# Refining a helical minibinder against a DUF4911 protein

The surface that this binder covered on its target, a DUF4911 domain-containing protein from Thermotogales, was formed mostly by helices. Leucine, isoleucine and tyrosine side chains made a hydrophobic patch, bordered by asparagines and several acidic residues.

Target sequence: MMKDDKLNVQEPVEYDILVKIKKEDVHILNYLLEAEDNVMNIRSFEGEYLKVIATKDTVIDAIRLLENVRNLVDLEIVALKPNTGSAG

Starting binder, 93 residues: MSRREARRLVRRAGRFLEEERDRLGRRFGEKTGLTPDEALLVLAIYALYRRVRRSRDPEREMELLIEAFSEEFGFSRAFLRREERRARREAEQ

Predicted structure:
Amino acid sequence: MMKDDKLNVQEPVEYDILVKIKKEDVHILNYLLEAEDNVMNIRSFEGEYLKVIATKDTVIDAIRLLENVRNLVDLEIVALKPNTGSAG
Amino acid sequence: MSRREARRLVRRAGRFLEEERDRLGRRFGEKTGLTPDEALLVLAIYALYRRVRRSRDPEREMELLIEAFSEEFGFSRAFLRREERRARREAEQ
């Protein structure tokens, strides 16, 4: 018997990635995202942390891009959190 | 910034170029008409310029970086200086 349709979607749809980066360096991410616009979406700063969103299909690529950008700017991924609303 | 430090920064930029050549570099090159390596180099120069523009002697530090880029990747100094000038214009806007 297949799972109920209500339980069929158990994995997170999106991920919140919290990034410690200087506000002046966010331009580097914006510049990269002009070429690769489906990998992540920049939202807003929450204090010193930049909040970005990626999907389950893009989160691995998003993390790899952010890790590679550390070669150019001071950047640290401080948290990766699934964004499934209250279910998470 | 010392010559050794400039070479370290450029080698780190080189890792970025290697990791992103086939994905970001190709797409960025299509958008700008540059090769993938040139497109990523422009980005790297832009990022490094923004790092050094507030230093005590940004002209000297950019000279060290340009020398290191030329030594590491073989780009001409004329090309690198042109892209530095572009990066300065972008940073001032």

The structures and all changes in binding came from computational prediction, with nothing measured in the lab. Each variant was made from, and compared with, the best design up to that point, called the parent sequence.

At the start, binder helix 1 lay against target Asn68, Asn71 and Leu72. Helix 2 covered target Tyr31, Leu32 and Ala35, while helix 3 reached from target Glu24 across Ile28 to Leu72.

## K31F

Binder Lys31, in helix 2, only grazed target Glu34. With phenylalanine in its place, predicted binding was weaker, and the mutation was dropped. The model could not place this variant with confidence, so there were no new contacts to interpret. An aromatic ring may be a poor neighbor for an acidic side chain.

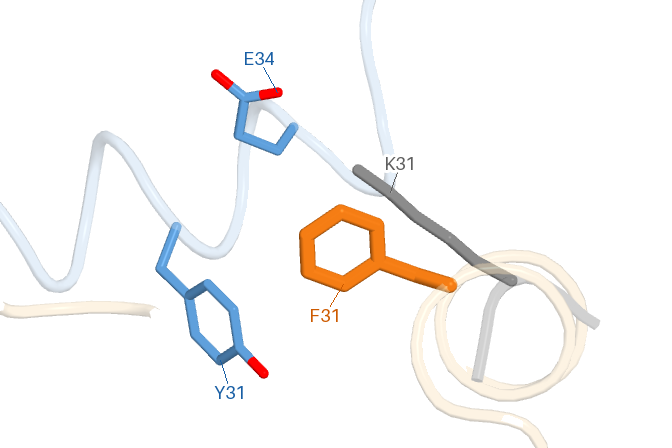
K31F is shown near target Tyr31 and Glu34, with the old side chain in gray, the new one in orange and target residues in blue. Only one of the repeated predictions is pictured each time, with dashes for its possible hydrogen bonds; the discussion ignores those that don't recur across predictions.

## F28L

Phe28, also in binder helix 2, rested against target Tyr31 and Ala35. Changing it to leucine made the design more likely to bind, by the model, and this variant became the parent sequence. Leu28 kept both partners, and binder Leu43 gained contact with target Ile28. The smaller hydrophobic side chain may have let the neighboring helices settle more comfortably.

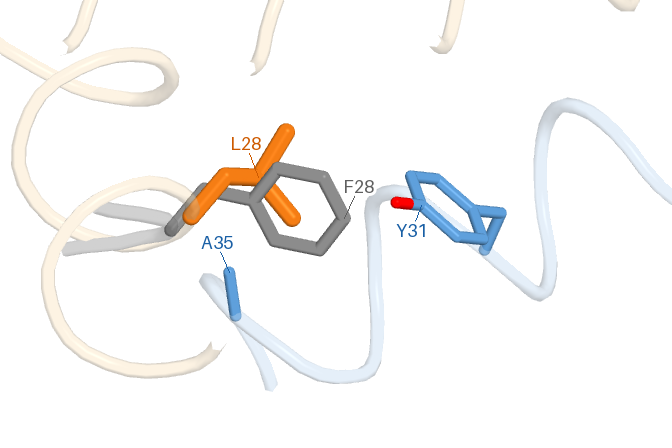
F28L is shown with target Tyr31 and Ala35.

## R15V

In binder helix 1, Arg15 made only glancing contact with target Asn71. Valine there was predicted to be helpful and was carried forward. Val15 sat against Asn71, suggesting that a compact side chain fitted this spot better than a long, flexible one.

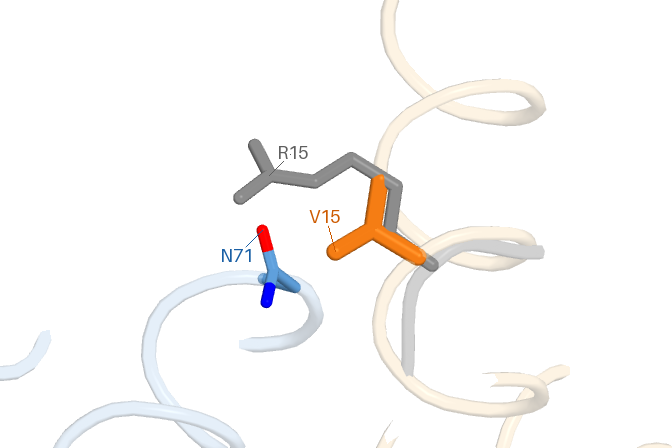
R15V is shown beside target Asn71.

## R12E+R27W

Binder Arg12, in helix 1, hydrogen-bonded to the backbone of target Arg70 and touched Asn71. Binder Arg27, in helix 2, formed a salt bridge with target Glu36. Replacing them with glutamate and tryptophan, respectively, greatly reduced predicted binding, and neither was kept. No reliable pose emerged. Losing two positive charges against a partly acidic surface was a plausible cause, although the two effects could not be separated.

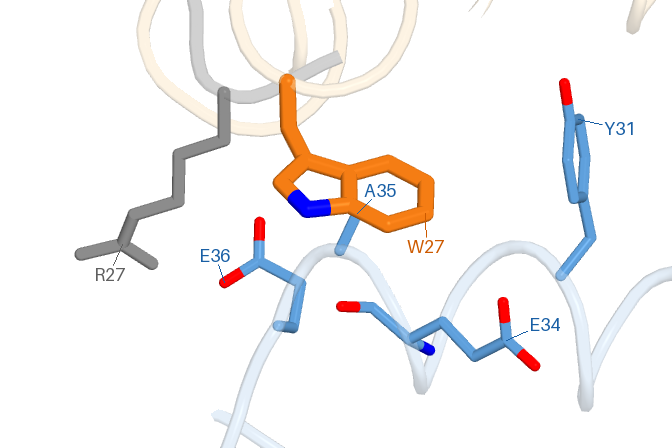
R27W is shown with target Tyr31, Glu34, Ala35 and Glu36.

## K31F on the F28L+R15V background

In this parent sequence, binder Lys31 hydrogen-bonded to the backbone of target Glu34 and leaned on Ala35. The phenylalanine variant was far less likely to bind, by the model, and was set aside. Its placement was again uncertain. Phenylalanine cannot donate a side-chain hydrogen bond, and the larger penalty may reflect that the lysine now had more contacts to lose.

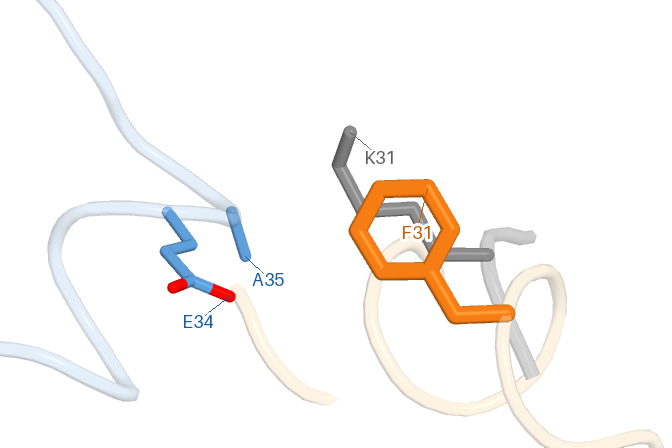
K31F is shown next to target Glu34 and Ala35.

## R12K+E19Q

Both mutations lay in binder helix 1, where Arg12 contacted target Arg70 and Asn71, and Glu19 rested on target Asn68. Predicted binding improved, and the pair joined the parent sequence. Lys12 stayed against Asn71 without the backbone bond to Arg70, while Gln19 hydrogen-bonded to both Asn68 and Asn71. An amide can both donate and accept hydrogen bonds, which suits asparagine partners and might explain the gain, but neither mutation was tested alone.

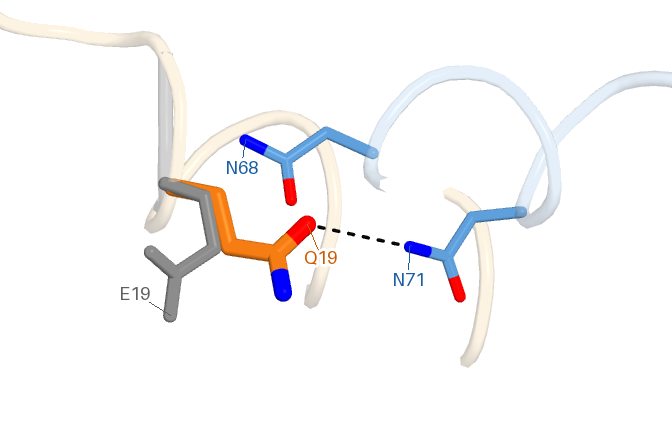
E19Q is shown with target Asn68 and Asn71.

## E90S

Glu90, in binder helix 5, had no consistent contact with the target. Serine was predicted to be harmless but offered no clear gain, so the parent sequence kept glutamate. Ser90 did not engage the target either, which probably explained the lack of effect.

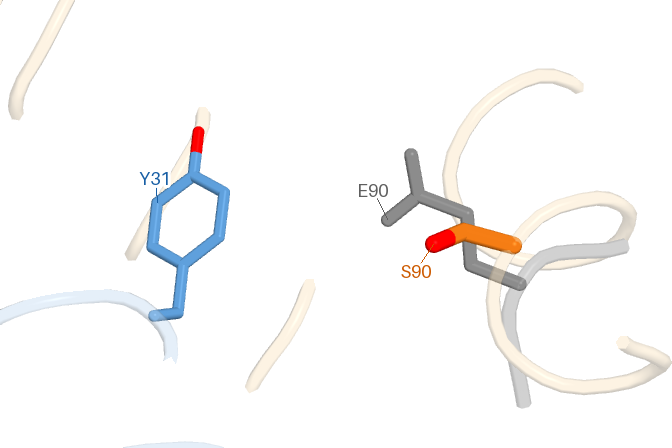
E90S is shown with target Tyr31.

## A47F

The methyl group of Ala47, in binder helix 3, lay against target Leu72. Predicted binding was much weaker with phenylalanine, and alanine stayed. The ring reached target Ile28 and Leu32 as well as Leu72, but binder Leu28 lost contact with target Tyr31. The likely lesson was that extra bulk in a snug position can disturb the surrounding fit even while adding contacts.

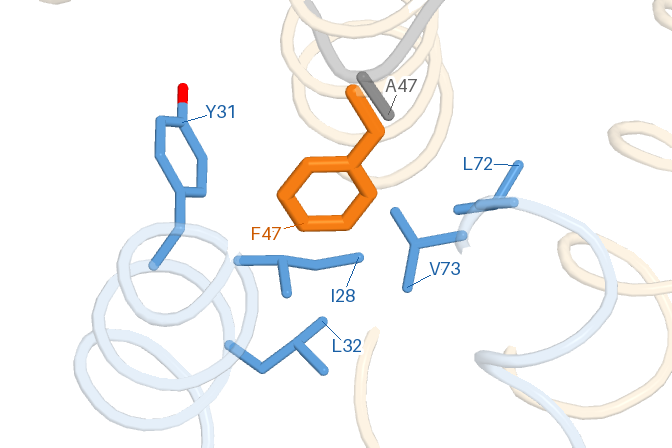
A47F is shown among target Ile28, Tyr31, Leu32, Leu72 and Val73.

## F16W+L24R

Binder Phe16, in helix 1, nestled against target Asn68, Val69 and Leu72, while Leu24, in helix 2, touched target Leu32, Glu36 and Leu65. Together, tryptophan and arginine were predicted to be very harmful and were discarded. Trp16 gained target Leu32 and Asn71 but lost Val69. Arg24 formed a salt bridge with Glu36 but left Leu32. A larger ring, a charge beside the hydrophobic patch, or both may have outweighed the new pairing.

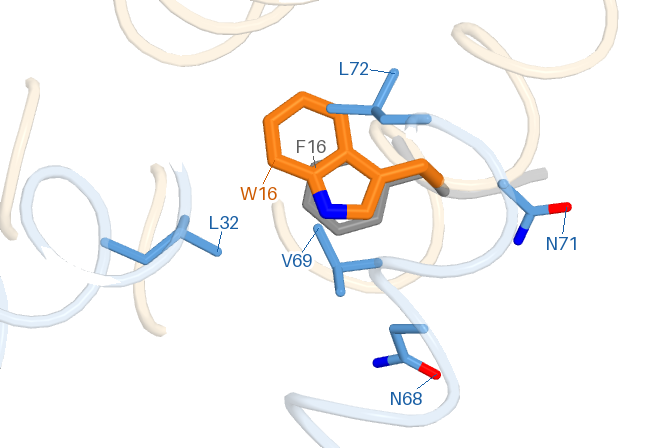
F16W is shown with target Leu32, Asn68, Val69, Asn71 and Leu72.

## R23V+R27A

Arg23, in the loop after binder helix 1, formed a salt bridge with target Asp61 and lay against the like-charged Arg64. Binder Arg27 touched target Ala35 and Glu36. Shortening them to valine and alanine reduced predicted binding, so both arginines remained. Val23 touched Glu36, and Ala27 retained only Ala35. Any relief of repulsion from Arg64 apparently did not make up for the lost interactions.

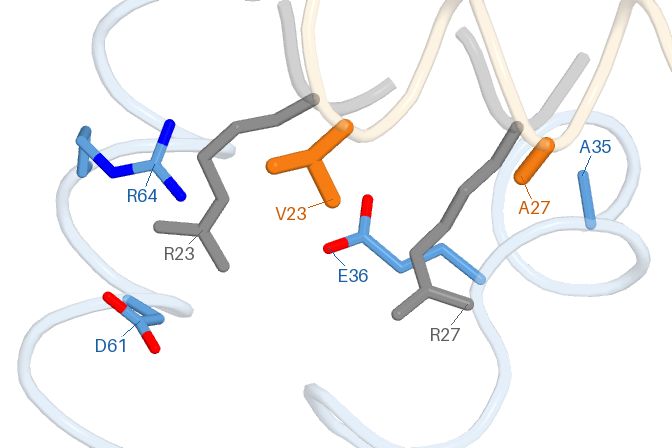
R23V+R27A is shown with target Ala35, Glu36, Asp61 and Arg64.

## K12L

Binder Lys12 lay alongside target Asn71. Leucine made the design much less likely to bind, by the model, and was not adopted. No trustworthy arrangement of the complex was found. Since both arginine and lysine had been accommodated here, the position seemed to prefer a long, positively charged side chain.

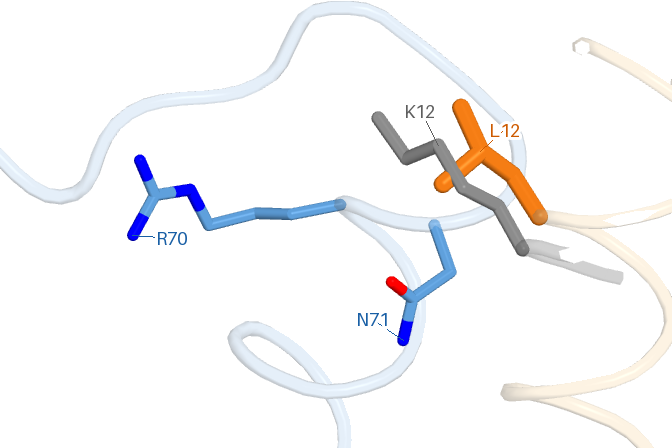
K12L is shown near target Arg70 and Asn71.

## F16Y+L28D

This variant added a hydroxyl to binder Phe16, which touched target Asn68, Val69 and Leu72, and put aspartate in place of binder Leu28, which touched target Tyr31 and Ala35. Predicted binding fell sharply, and the parent sequence stood. The model gave no dependable pose. Burying polar groups costs favorable interactions with water, and either mutation could have incurred that cost.

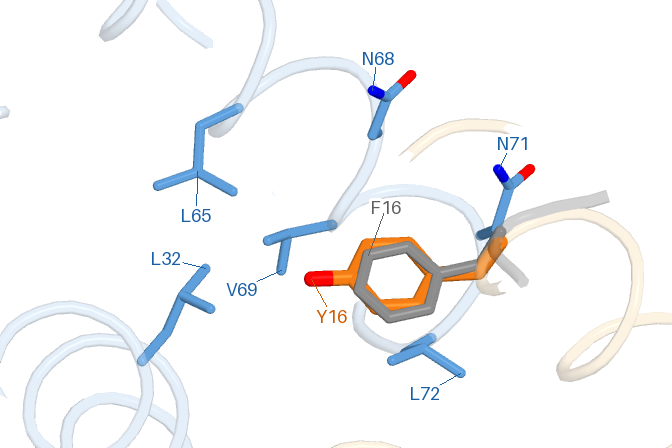
F16Y is shown among target Leu32, Leu65, Asn68, Val69, Asn71 and Leu72.

## R27F

Binder Arg27 stretched across target Ala35 and Glu36. Phenylalanine alone at this position was predicted to be strongly harmful and was rejected. The binder could not be confidently positioned. Consistent with the earlier variants containing tryptophan or alanine here, the result suggested that a flexible, positive side chain suited this acidic edge.

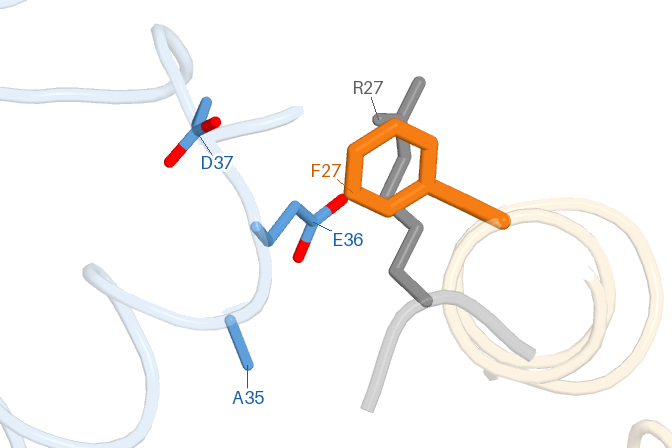
R27F is shown with target Ala35, Glu36 and Asp37.

## Q19T+R23K

Binder Gln19 hydrogen-bonded to target Asn68 and Asn71, and binder Arg23 paired with target Asp61. With threonine and lysine substituted, predicted binding was far weaker, and neither was carried forward. Thr19 still touched Asn68 but made neither hydrogen bond, while Lys23 switched its salt bridge to target Glu36. Preserving polarity and charge was apparently insufficient when reach and geometry changed.

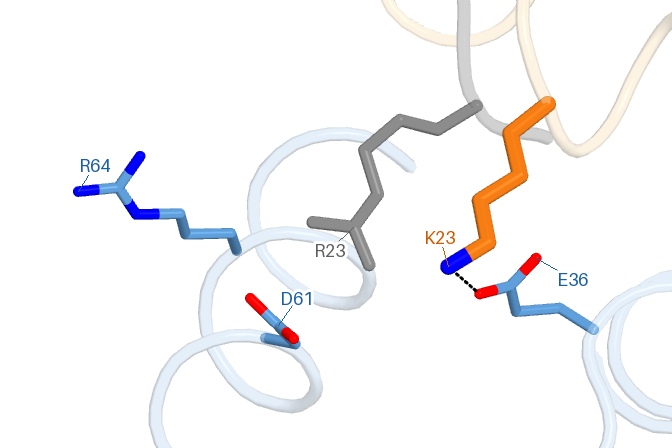
R23K is shown with target Glu36, Asp61 and Arg64.

## E71R+A91L

Neither Glu71, in binder helix 4, nor Ala91, in binder helix 5, had a lasting contact with the target. Predicted binding was stronger with arginine and leucine there, and this variant became the parent sequence. Leu91 reached target Tyr31, while binder Arg71 remained without a steady target partner. Binder Glu90 also gained a hydrogen bond to Tyr31, and binder Arg50 a salt bridge with target Asp25. Drawing helix 5 into the interface was a plausible explanation, though the charge reversal could also have contributed.

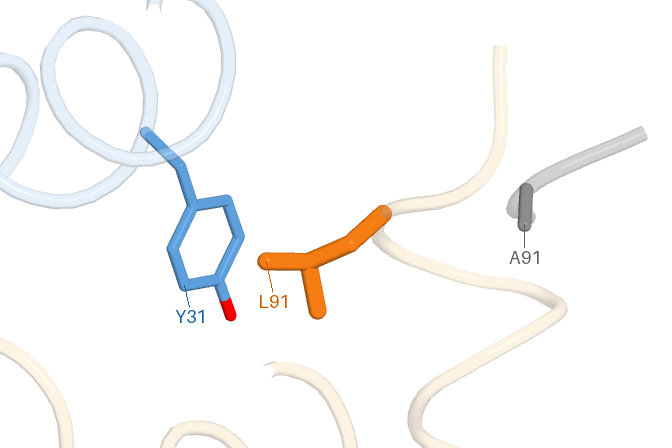
A91L is shown beside target Tyr31, with the old binder laid onto the new pose.

## R23A+R50E

Binder Arg23 paired with target Asp61. Arg50, in binder helix 3, bonded to the backbone of target Glu24, paired with Asp25 and touched His27. Alanine and glutamate at these positions left the design far less likely to bind, by the model, and both were dropped. Ala23 merely brushed target Arg64, and Glu50 touched only target Ile28. Losing both salt bridges and bringing a negative charge near acidic residues probably hurt, in unknown proportions.

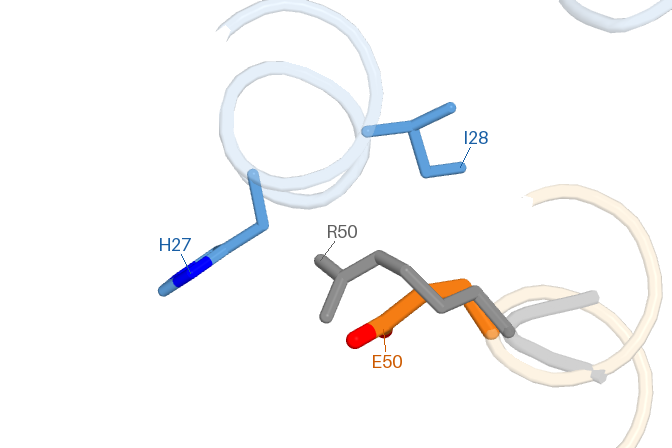
R50E is shown with target His27 and Ile28, with the old binder overlaid on the new pose.

## Y46H

Tyr46, in binder helix 3, hydrogen-bonded to target His27 and rested on both His27 and Ile28. Histidine was predicted to be harmful, so tyrosine was retained. His46 contacted target Tyr31 instead, binder Leu28 lost that same partner, and binder Lys31 lost its salt bridge with target Glu34. The smaller ring perhaps could not supply tyrosine's combination of reach and packing surface.

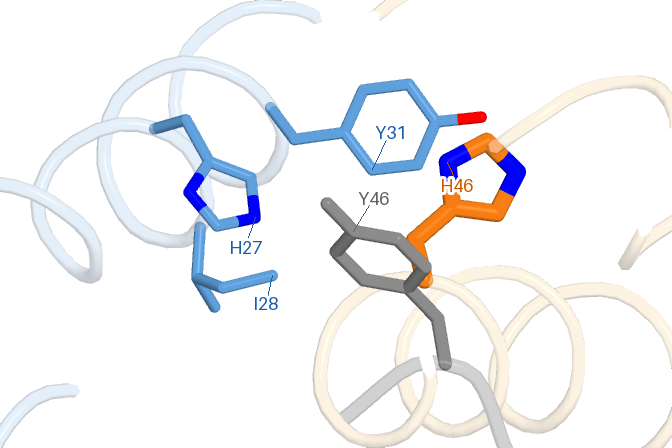
Y46H is shown with target His27, Ile28 and Tyr31.

## L24T

Binder Leu24 touched target Leu32 and hydrogen-bonded through its backbone to target Glu36. Threonine reduced predicted binding and was not kept. Thr24 preserved both interactions and added a side-chain hydrogen bond to Glu36, so its own contacts did not readily explain the result. Shifts elsewhere may have mattered, including the loss of the links from binder Lys31 to target Glu34 and from binder Glu90 to target Tyr31.

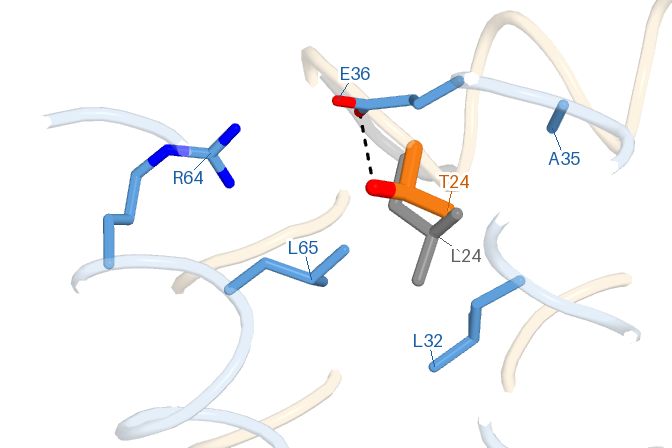
L24T is shown among target Leu32, Ala35, Glu36, Arg64 and Leu65.

## The resulting design

The best design carried R12K+R15V+E19Q+F28L+E71R+A91L. Its predicted binding was far stronger than that of the starting binder, and the model was confident in its interface.

Final sequence: MSRREARRLVRKAGVFLEQERDRLGRRLGEKTGLTPDEALLVLAIYALYRRVRRSRDPEREMELLIEAFSREFGFSRAFLRREERRARRELEQ

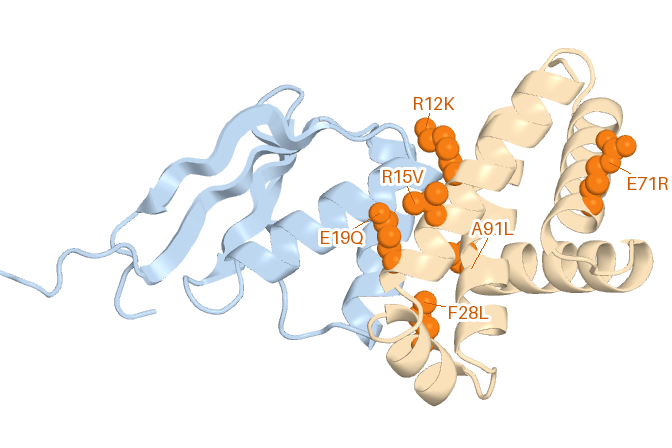
The whole final complex is shown with the target in pale blue, the binder in pale orange and the side chains that differ from the start as orange spheres.

## What this target wants from a binder

The predictions favored a hydrophobic center with closely matched side-chain sizes. Binder Phe16, Leu43, Ala44 and Ala47 gathered around target Leu72, binder Leu24 met target Leu32, and binder Leu28 and Leu91 covered target Tyr31. Single mutations supported leucine over phenylalanine at binder position 28, leucine over threonine at 24, and alanine over phenylalanine at 47.

Around that center, the model preferred compact Val15 against target Asn71 and Tyr46 against target His27. The favored design also offered the amide of Gln19 to target Asn68 and Asn71, and placed long, positive side chains at binder positions 12, 23, 27, 31 and 50. Of these, Arg23, Lys31 and Arg50 paired with target Asp61, Glu34 and Asp25, respectively. The evidence for binder positions 19, 23, 50 and 91 came only from combined mutations and was less certain.

The predictions argued against aromatic rings at binder positions 27, 31 and 47, and against leucine at 12. More tentatively, they disfavored enlarging binder Phe16, putting charges at 24 or 28, and making 12 or 50 acidic. Added contacts did not reliably strengthen predicted binding when the fit of neighboring residues suffered.